A tyrosine on one of the target's strands marks this binding site, with an arginine-bearing helix and further strands close by. The target is a bacterial DJ-1/PfpI domain-containing protein, and the binder is a 77-residue minibinder.

Target sequence: MKIGVLIEEHFDPTEFRAFNRWFPEQGVEVEYLSHLWGQAALTFGSNPDEGTVDEHVTVTTEVATADPADYAGIILIGAYAMDRLRYQAEIAGPGARNEAPAVEFLRRAVATPNLTIGTICHSLWLFCADPDLLHGRRVTCAHNIVCDVENAGGIVEYDGRSTADLVVDGTLVSARHPEVTDRFMATFLAQITSAVGVRT

Starting binder: MTIEEQLEELKEKFDNYELKQEGKRYELSSTDESDLLTLIVSKDDSGKVINIIIEYKSSELLDEIKKFVEEIKKQLA

Predicted structure:
Amino acid sequence: MKIGVLIEEHFDPTEFRAFNRWFPEQGVEVEYLSHLWGQAALTFGSNPDEGTVDEHVTVTTEVATADPADYAGIILIGAYAMDRLRYQAEIAGPGARNEAPAVEFLRRAVATPNLTIGTICHSLWLFCADPDLLHGRRVTCAHNIVCDVENAGGIVEYDGRSTADLVVDGTLVSARHPEVTDRFMATFLAQITSAVGVRT
Amino acid sequence: MTIEEQLEELKEKFDNYELKQEGKRYELSSTDESDLLTLIVSKDDSGKVINIIIEYKSSELLDEIKKFVEEIKKQLA
Repeated sequence: MKIGVLIEEHFDPTEFRAFNRWFPEQGVEVEYLSHLWGQAALTFGSNPDEGTVDEHVTVTTEVATADPADYAGIILIGAYAMDRLRYQAEIAGPGARNEAPAVEFLRRAVATPNLTIGTICHSLWLFCADPDLLHGRRVTCAHNIVCDVENAGGIVEYDGRSTADLVVDGTLVSARHPEVTDRFMATFLAQITSAVGVRT
Repeated sequence: MTIEEQLEELKEKFDNYELKQEGKRYELSSTDESDLLTLIVSKDDSGKVINIIIEYKSSELLDEIKKFVEEIKKQLA
């Protein structure tokens, strides 16, 4: 069983370290994907908000040509990675659809039947690049992107004056913050394992 | 030279590192709590390297690990 994790420069270090330990311990392979701009491999560094870049990932899988159906589930990593992945080299005009390769991959992933997609922290920014993918879906997110998610038509769940820690809405699993990473991973794995168990 | 042979050569340069393999995933990590570096290399079913991960807090060996990563990237090009 393998999962795909979309990643780019300034990815969240707490989520990254947890993904690299916990999923393999569960017998789950982790494959990182990104837009490689025609390169065979790119190396990304973690978010420097703690003053140093202590985590690096070299990715060799091009998201533009990857098939979401090859994965038991897809994770969008937090911090700034998804903001970078929604970058368009050229903008076709006012109101044009975002054509970034990672946004096109997300469209294919959402269109894949029974494919679980996990988001954490800021990573719903990738969905915000195409509001049709998010509209009417129940989610949680980092506090500082609530306006972006709600403007895209997402229904943010609250726990008092905070966004909820974790929300499951069908095949979409969303988590608020890196401190919820353990519950996020456990919930995400339970979703993809349940889908496999139903088919067997 | 295979990735396995390259990882063994890298391990042999350092006294307090352990190389573990679980399927297509290789982990080179410190056995000494004072040297906190981990290198993880993953392959797909065809034997192509798909991920190279460095996680560290402090290590004198970071430059050697970065040289290793750059060599693997050249082999992929």

Every structure and every effect on binding here is a prediction model's presumably reasonable guess, and none is measured.

At the start, the binder's fourth strand pairs with the target backbone: binder I50, I52, I54 and Y56 hydrogen-bond to target T60, T58, H56 and D54, respectively. Between them, binder N51 and I53 rest against the target tyrosine, Y32, while I53 and binder E55 meet the target helix carrying F16, R17, N20 and R21. Each mutant is made from the best design so far, the incumbent, and compared with it. All edits are to the binder.

In the K24→L/E55→N mutant, predicted recognition of the target is poorer than in the incumbent. Leucine at 24 gives up a salt bridge to target E29. At 55, glutamate lies against target R17, hydrogen-bonds to N20 and pairs with the charge of R21, whereas the shorter asparagine only grazes that helix. Binder Y56 also loses its backbone hydrogen bond to target R17. Either edit could be responsible, and neither is kept.

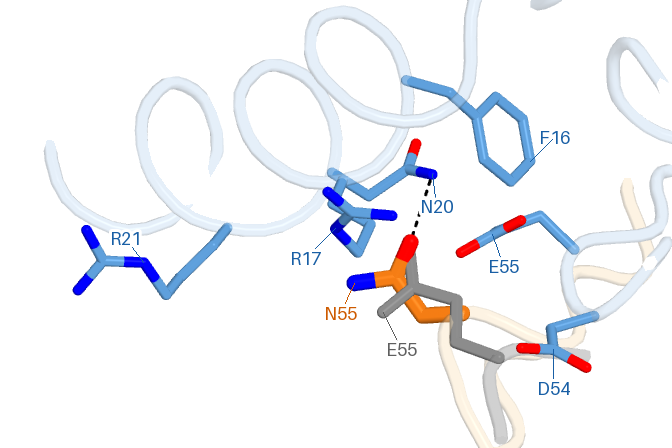
E55→N near target F16, R17, N20 and R21, with the old side chain in gray, the new one in orange and target residues in blue. Each close-up shows one of several predicted models, with close polar atoms joined by dashes; the text counts only contacts that most of the models share.

From what the model says, L76→F likely has no effect on binding. The leucine, on the binder's second helix, brushes target A40, A41 and T60, and phenylalanine settles more firmly against T60. That closer contact brings no evident benefit, so L76 stays.

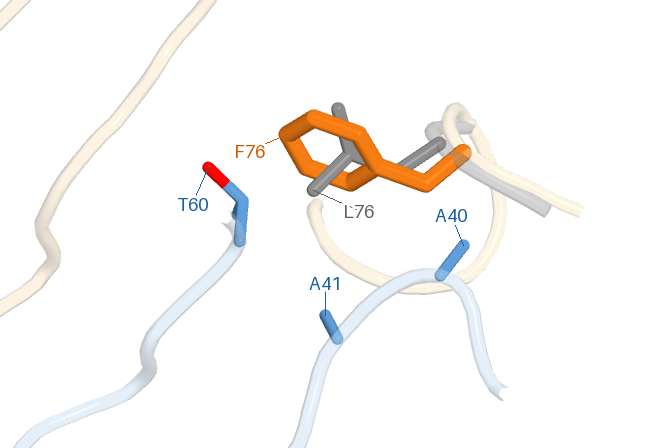
L76→F beside target A40, A41 and T60.

The short version for E55→G: likely much worse binding. Glycine has no side chain to reach target R17, N20 or R21, and only skims the target around D54. Its neighbors suffer too: binder I54 stops packing against target H56, and binder Y56 loses its backbone bond to target R17. Lost side-chain contact and glycine's flexibility plausibly combine to loosen this end of the strand. The starting design remains the incumbent.

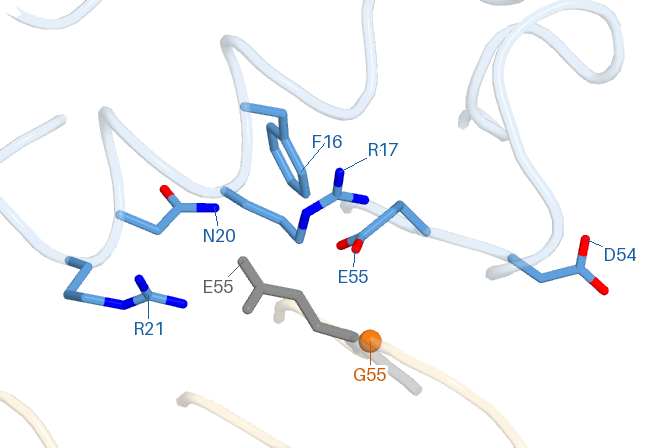
E55→G with target R17, N20, R21 and D54.

Predicted binding after Y56→N is better than that of the incumbent. Asparagine keeps the backbone pairing with target D54, but drops the tyrosine's packing against that residue and the backbone bond to target R17. Elsewhere, binder K73 gains contact with target A41. These changes do not readily explain the gain, though they suggest the aromatic ring is dispensable. This mutant becomes the incumbent.

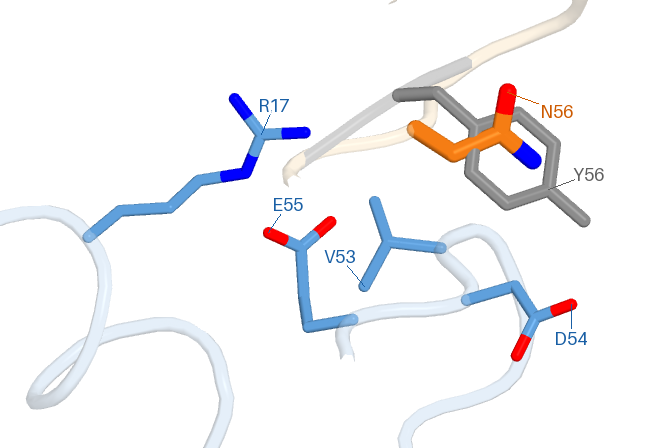
Y56→N with target R17, V53, D54 and E55.

Relative to the incumbent, N51→F seems to leave modelled complex formation unaffected. Asparagine hydrogen-bonds to the backbone of target V30 and Y32 and leans on Y32, while phenylalanine retains only the packing. Binder R25 gains a hydrogen bond to target N20 but leaves P24, and binder I53 picks up target V57. Binder V49 loses its backbone bond to target T60, and binder I54 its packing against target H56. Gains and losses may cancel, and the edit is not kept.

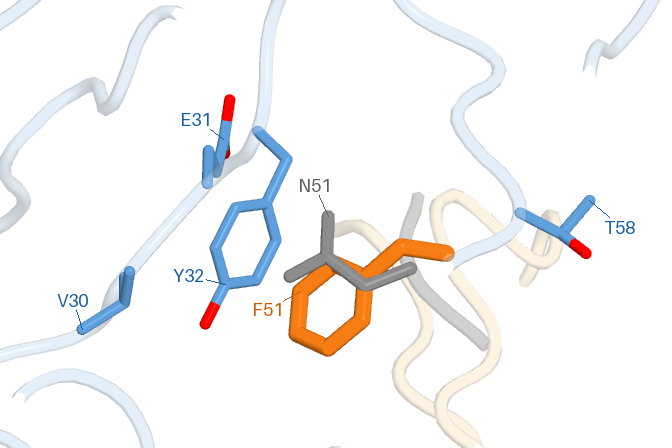
N51→F beside target V30, E31, Y32 and T58.

In the R25→W/N51→F mutant, predicted recognition of the target is far poorer than in the incumbent. The model cannot place the binder reliably, so the new contacts are unknown. In the incumbent, binder R25 hydrogen-bonds to the backbone of target N20 and lies against P24. Since N51→F alone is neutral, suspicion falls on the bulky tryptophan, by itself or together with the phenylalanine. Both edits are discarded.

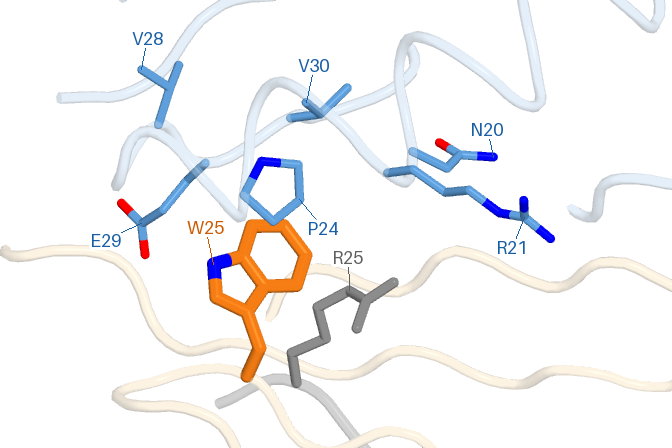
R25→W near target N20, R21, P24 and E29.

From what the model says, A77→V likely makes no difference to binding. The binder's last residue makes only glancing contact with target A40, as either alanine or valine. The added bulk finds no new partner, and A77 stays.

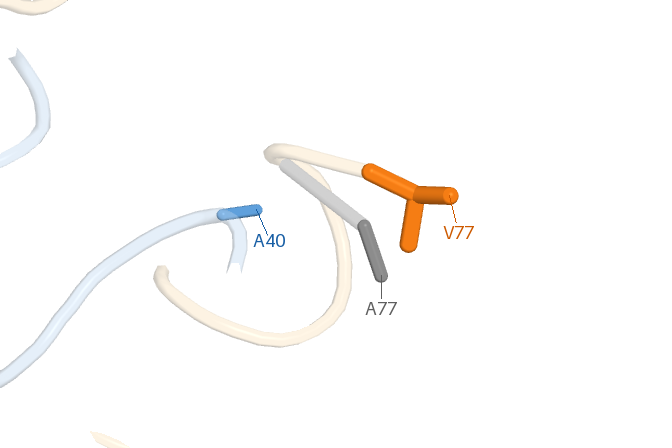
A77→V beside target A40.

The short version for K48→L: binding is predicted to be much worse. This loop lysine has only slight contact with target T60, and the mutant has no trustworthy docked position. The contacts do not explain so large a drop. The loop leading into the pairing strand may need a polar residue, but that is conjecture. K48 is retained.

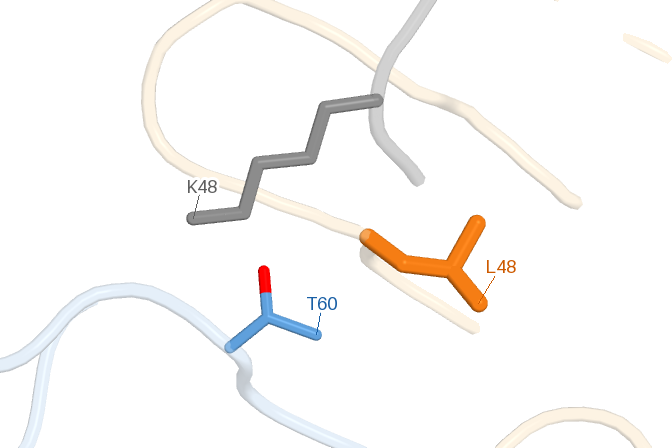
K48→L near target T60, with the mutant laid onto the incumbent's pose.

Binding after N51→Q/K66→M is expected to be better than that of the incumbent. Glutamine, longer by a methylene, keeps the hydrogen bonds to the backbone of target V30 and Y32. It no longer packs against Y32, a contact that binder I53 now picks up. Position 66 trades faint contact with target D54 and H56 for equally faint contact with T43.

Binder R25 also ceases to sit near the like charge of target R21, which may ease repulsion, although binder E27 loses its salt bridge to R21 and binder V49 its backbone bond to target T60. The credit cannot be divided between the edits, and both pass into the new incumbent.

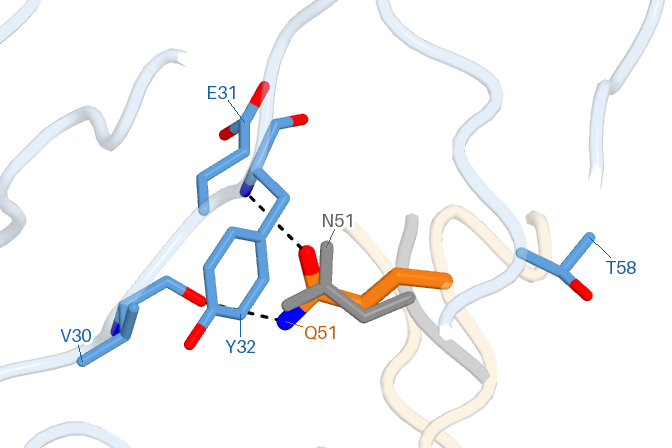
N51→Q beside target V30, E31, Y32 and T58.

Relative to the incumbent, I3→M/E55→L seems to leave predicted complex formation unchanged. Position 3, on the binder's first helix, makes no lasting contact with the target in either form. In this incumbent, binder E55 packs against target R17, forms a salt bridge with it and hydrogen-bonds to N20. Leucine gives up the polar interactions but lies against target F16 and R17, so nonpolar contact may make up the difference. Neither edit is adopted.

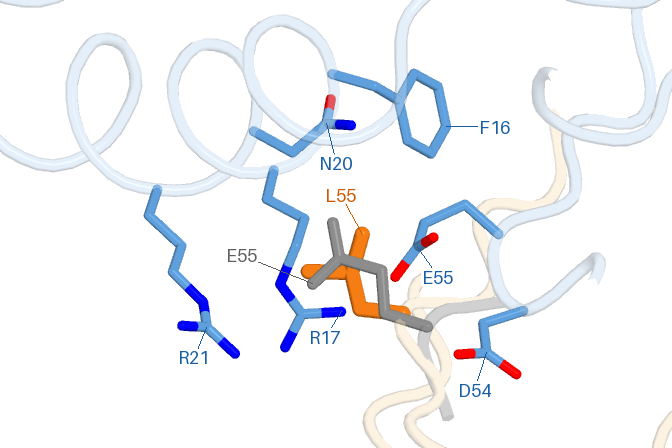
E55→L, from the I3→M/E55→L mutant, with target F16, R17, N20 and R21.

From what the model says, I53→D/L76→D likely diminishes binding severely. No dependable arrangement of the complex emerges. In the incumbent, binder I53 nestles among target F16, N20 and Y32, while binder L76 only skirts the target. Burying a carboxylate against aromatic rings is costly, which makes position 53 the natural suspect. However, aspartate could also destabilize the binder's helix at 76, and the two effects are not separated. Both edits are dropped.

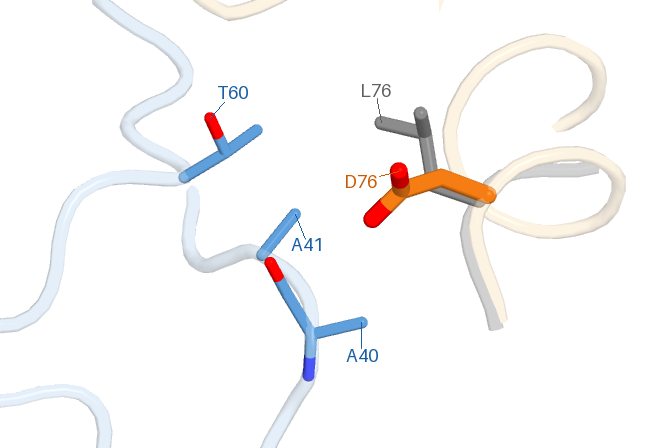
L76→D near target A40, A41 and T60, with the mutant laid onto the incumbent's pose.

The short version for I54→V: likely no change in binding. Valine preserves the backbone pairing with target H56 but loses the side-chain packing there, and binder R25 again lies close to target R21. Both side chains are β-branched and suit a strand, so holding the backbone in place may be what counts at this position. The incumbent keeps I54.

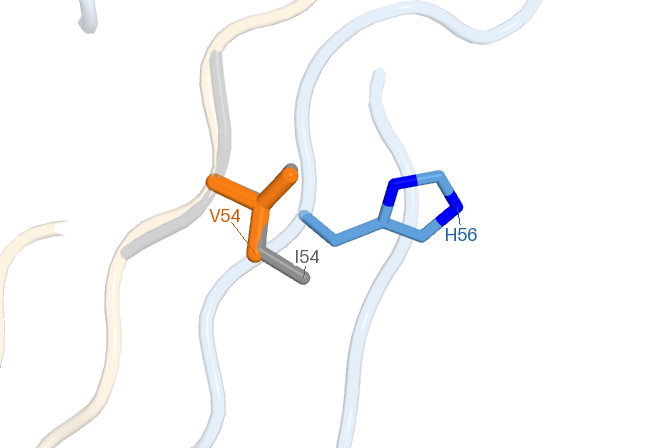
I54→V beside target H56.

Computed binding after E55→L alone is on par with that of the incumbent. Leucine again replaces the salt bridge to target R17 and the hydrogen bond to N20 with packing against F16 and R17. Taken with the glycine and asparagine mutants, this suggests that position 55 needs a side chain that rests firmly on the target helix, whether or not it is charged. E55 stays.

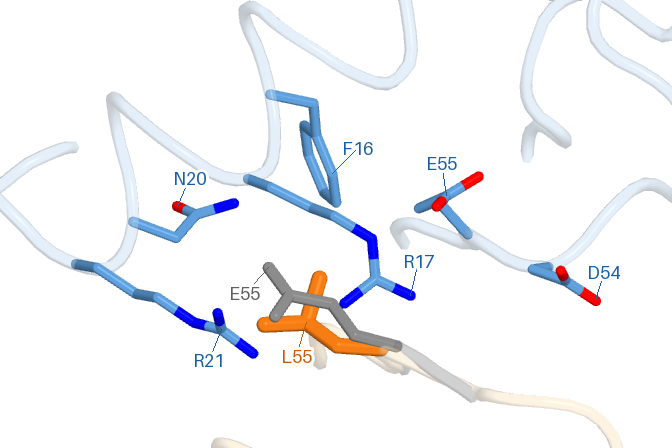
E55→L with target F16, R17, N20 and R21.

Relative to the incumbent, A77→Q seems neither to favor nor to disfavor the modelled complex. Glutamine just brushes target A40, as alanine and valine do. The binder's terminus appears indifferent to these changes in size and polarity, and the edit is not kept.

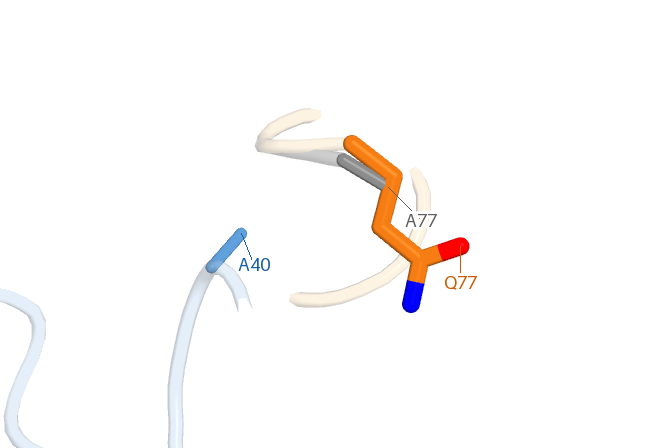
A77→Q beside target A40.

In the Y26→F mutant, predicted recognition of the target is about equal to that of the incumbent. This residue on the binder's second strand has no persistent contact with the target, with or without its hydroxyl, which fits the lack of effect. Y26 remains.

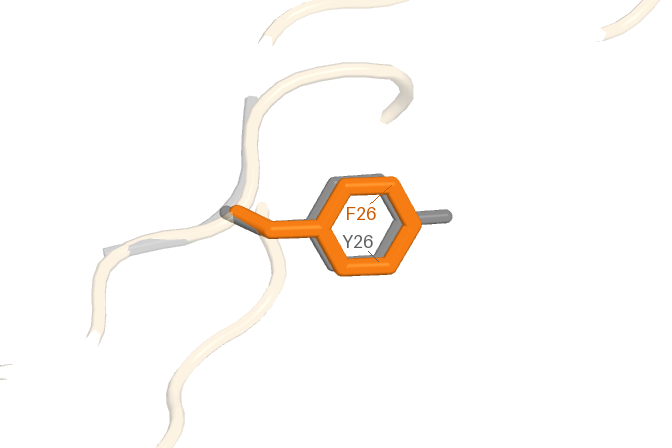
Y26→F, with no target residue near enough to be drawn.

From what the model says, I52→N likely diminishes binding sharply. Binder I52 sits in the middle of the pairing strand, bonding backbone to backbone with target T58 and packing against it. With asparagine, the model finds no convincing placement for the binder. A small polar residue that is less inclined to form a strand probably undermines both the packing and the pairing. The edit is discarded.

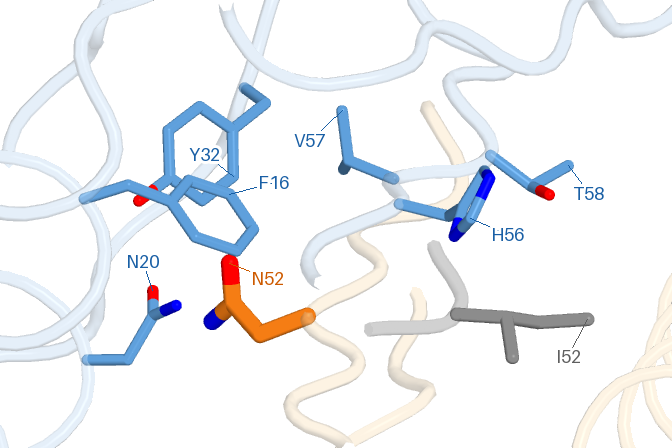
I52→N near target Y32, H56, V57 and T58, with the mutant laid onto the incumbent's pose.

The best design overall carries N51→Q/Y56→N/K66→M. It is predicted to bind far better than the starting design, and its interface is modelled with confidence.

Final binder: MTIEEQLEELKEKFDNYELKQEGKRYELSSTDESDLLTLIVSKDDSGKVIQIIIENKSSELLDEIMKFVEEIKKQLA

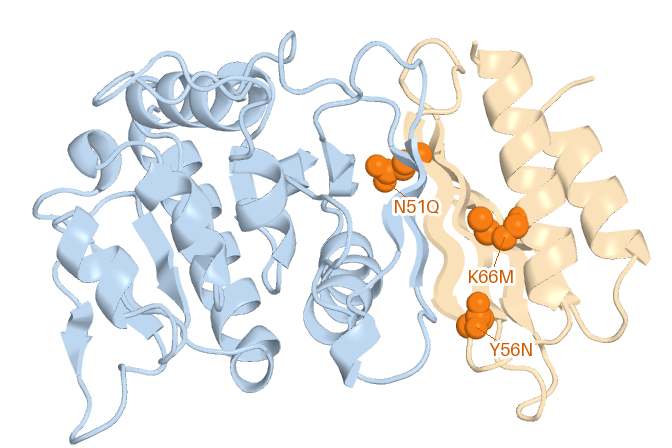
The whole final complex, with the target in pale blue, the binder in pale orange and the side chains that differ from the start as orange spheres.

The predictions favor a binder that lays a strand along target D54 to T60, pairing through the backbone at binder positions 50, 52, 54 and 56. Hydrophobic, strand-forming side chains suit the middle of it: isoleucine at 52, and isoleucine or valine at 54. At 56, asparagine is preferred to tyrosine. On the strand's other face, the best design has glutamine at 51 bonding to the backbone of target V30 and Y32, isoleucine at 53 against target F16 and Y32, and glutamate at 55 against target R17, where leucine does about as well. Around the strand, binder K24 pairs with target E29, binder R25 meets target N20 and P24, and binder K73 reaches target A41, T43 and T58.

The predictions argue against glycine at binder position 55, asparagine at 52 and leucine at 48. They also disfavor K24→L/E55→N, R25→W/N51→F and I53→D/L76→D, each as a pair. Phenylalanine at 26 or 76 and valine or glutamine at 77 are tolerated but bring no expected gain.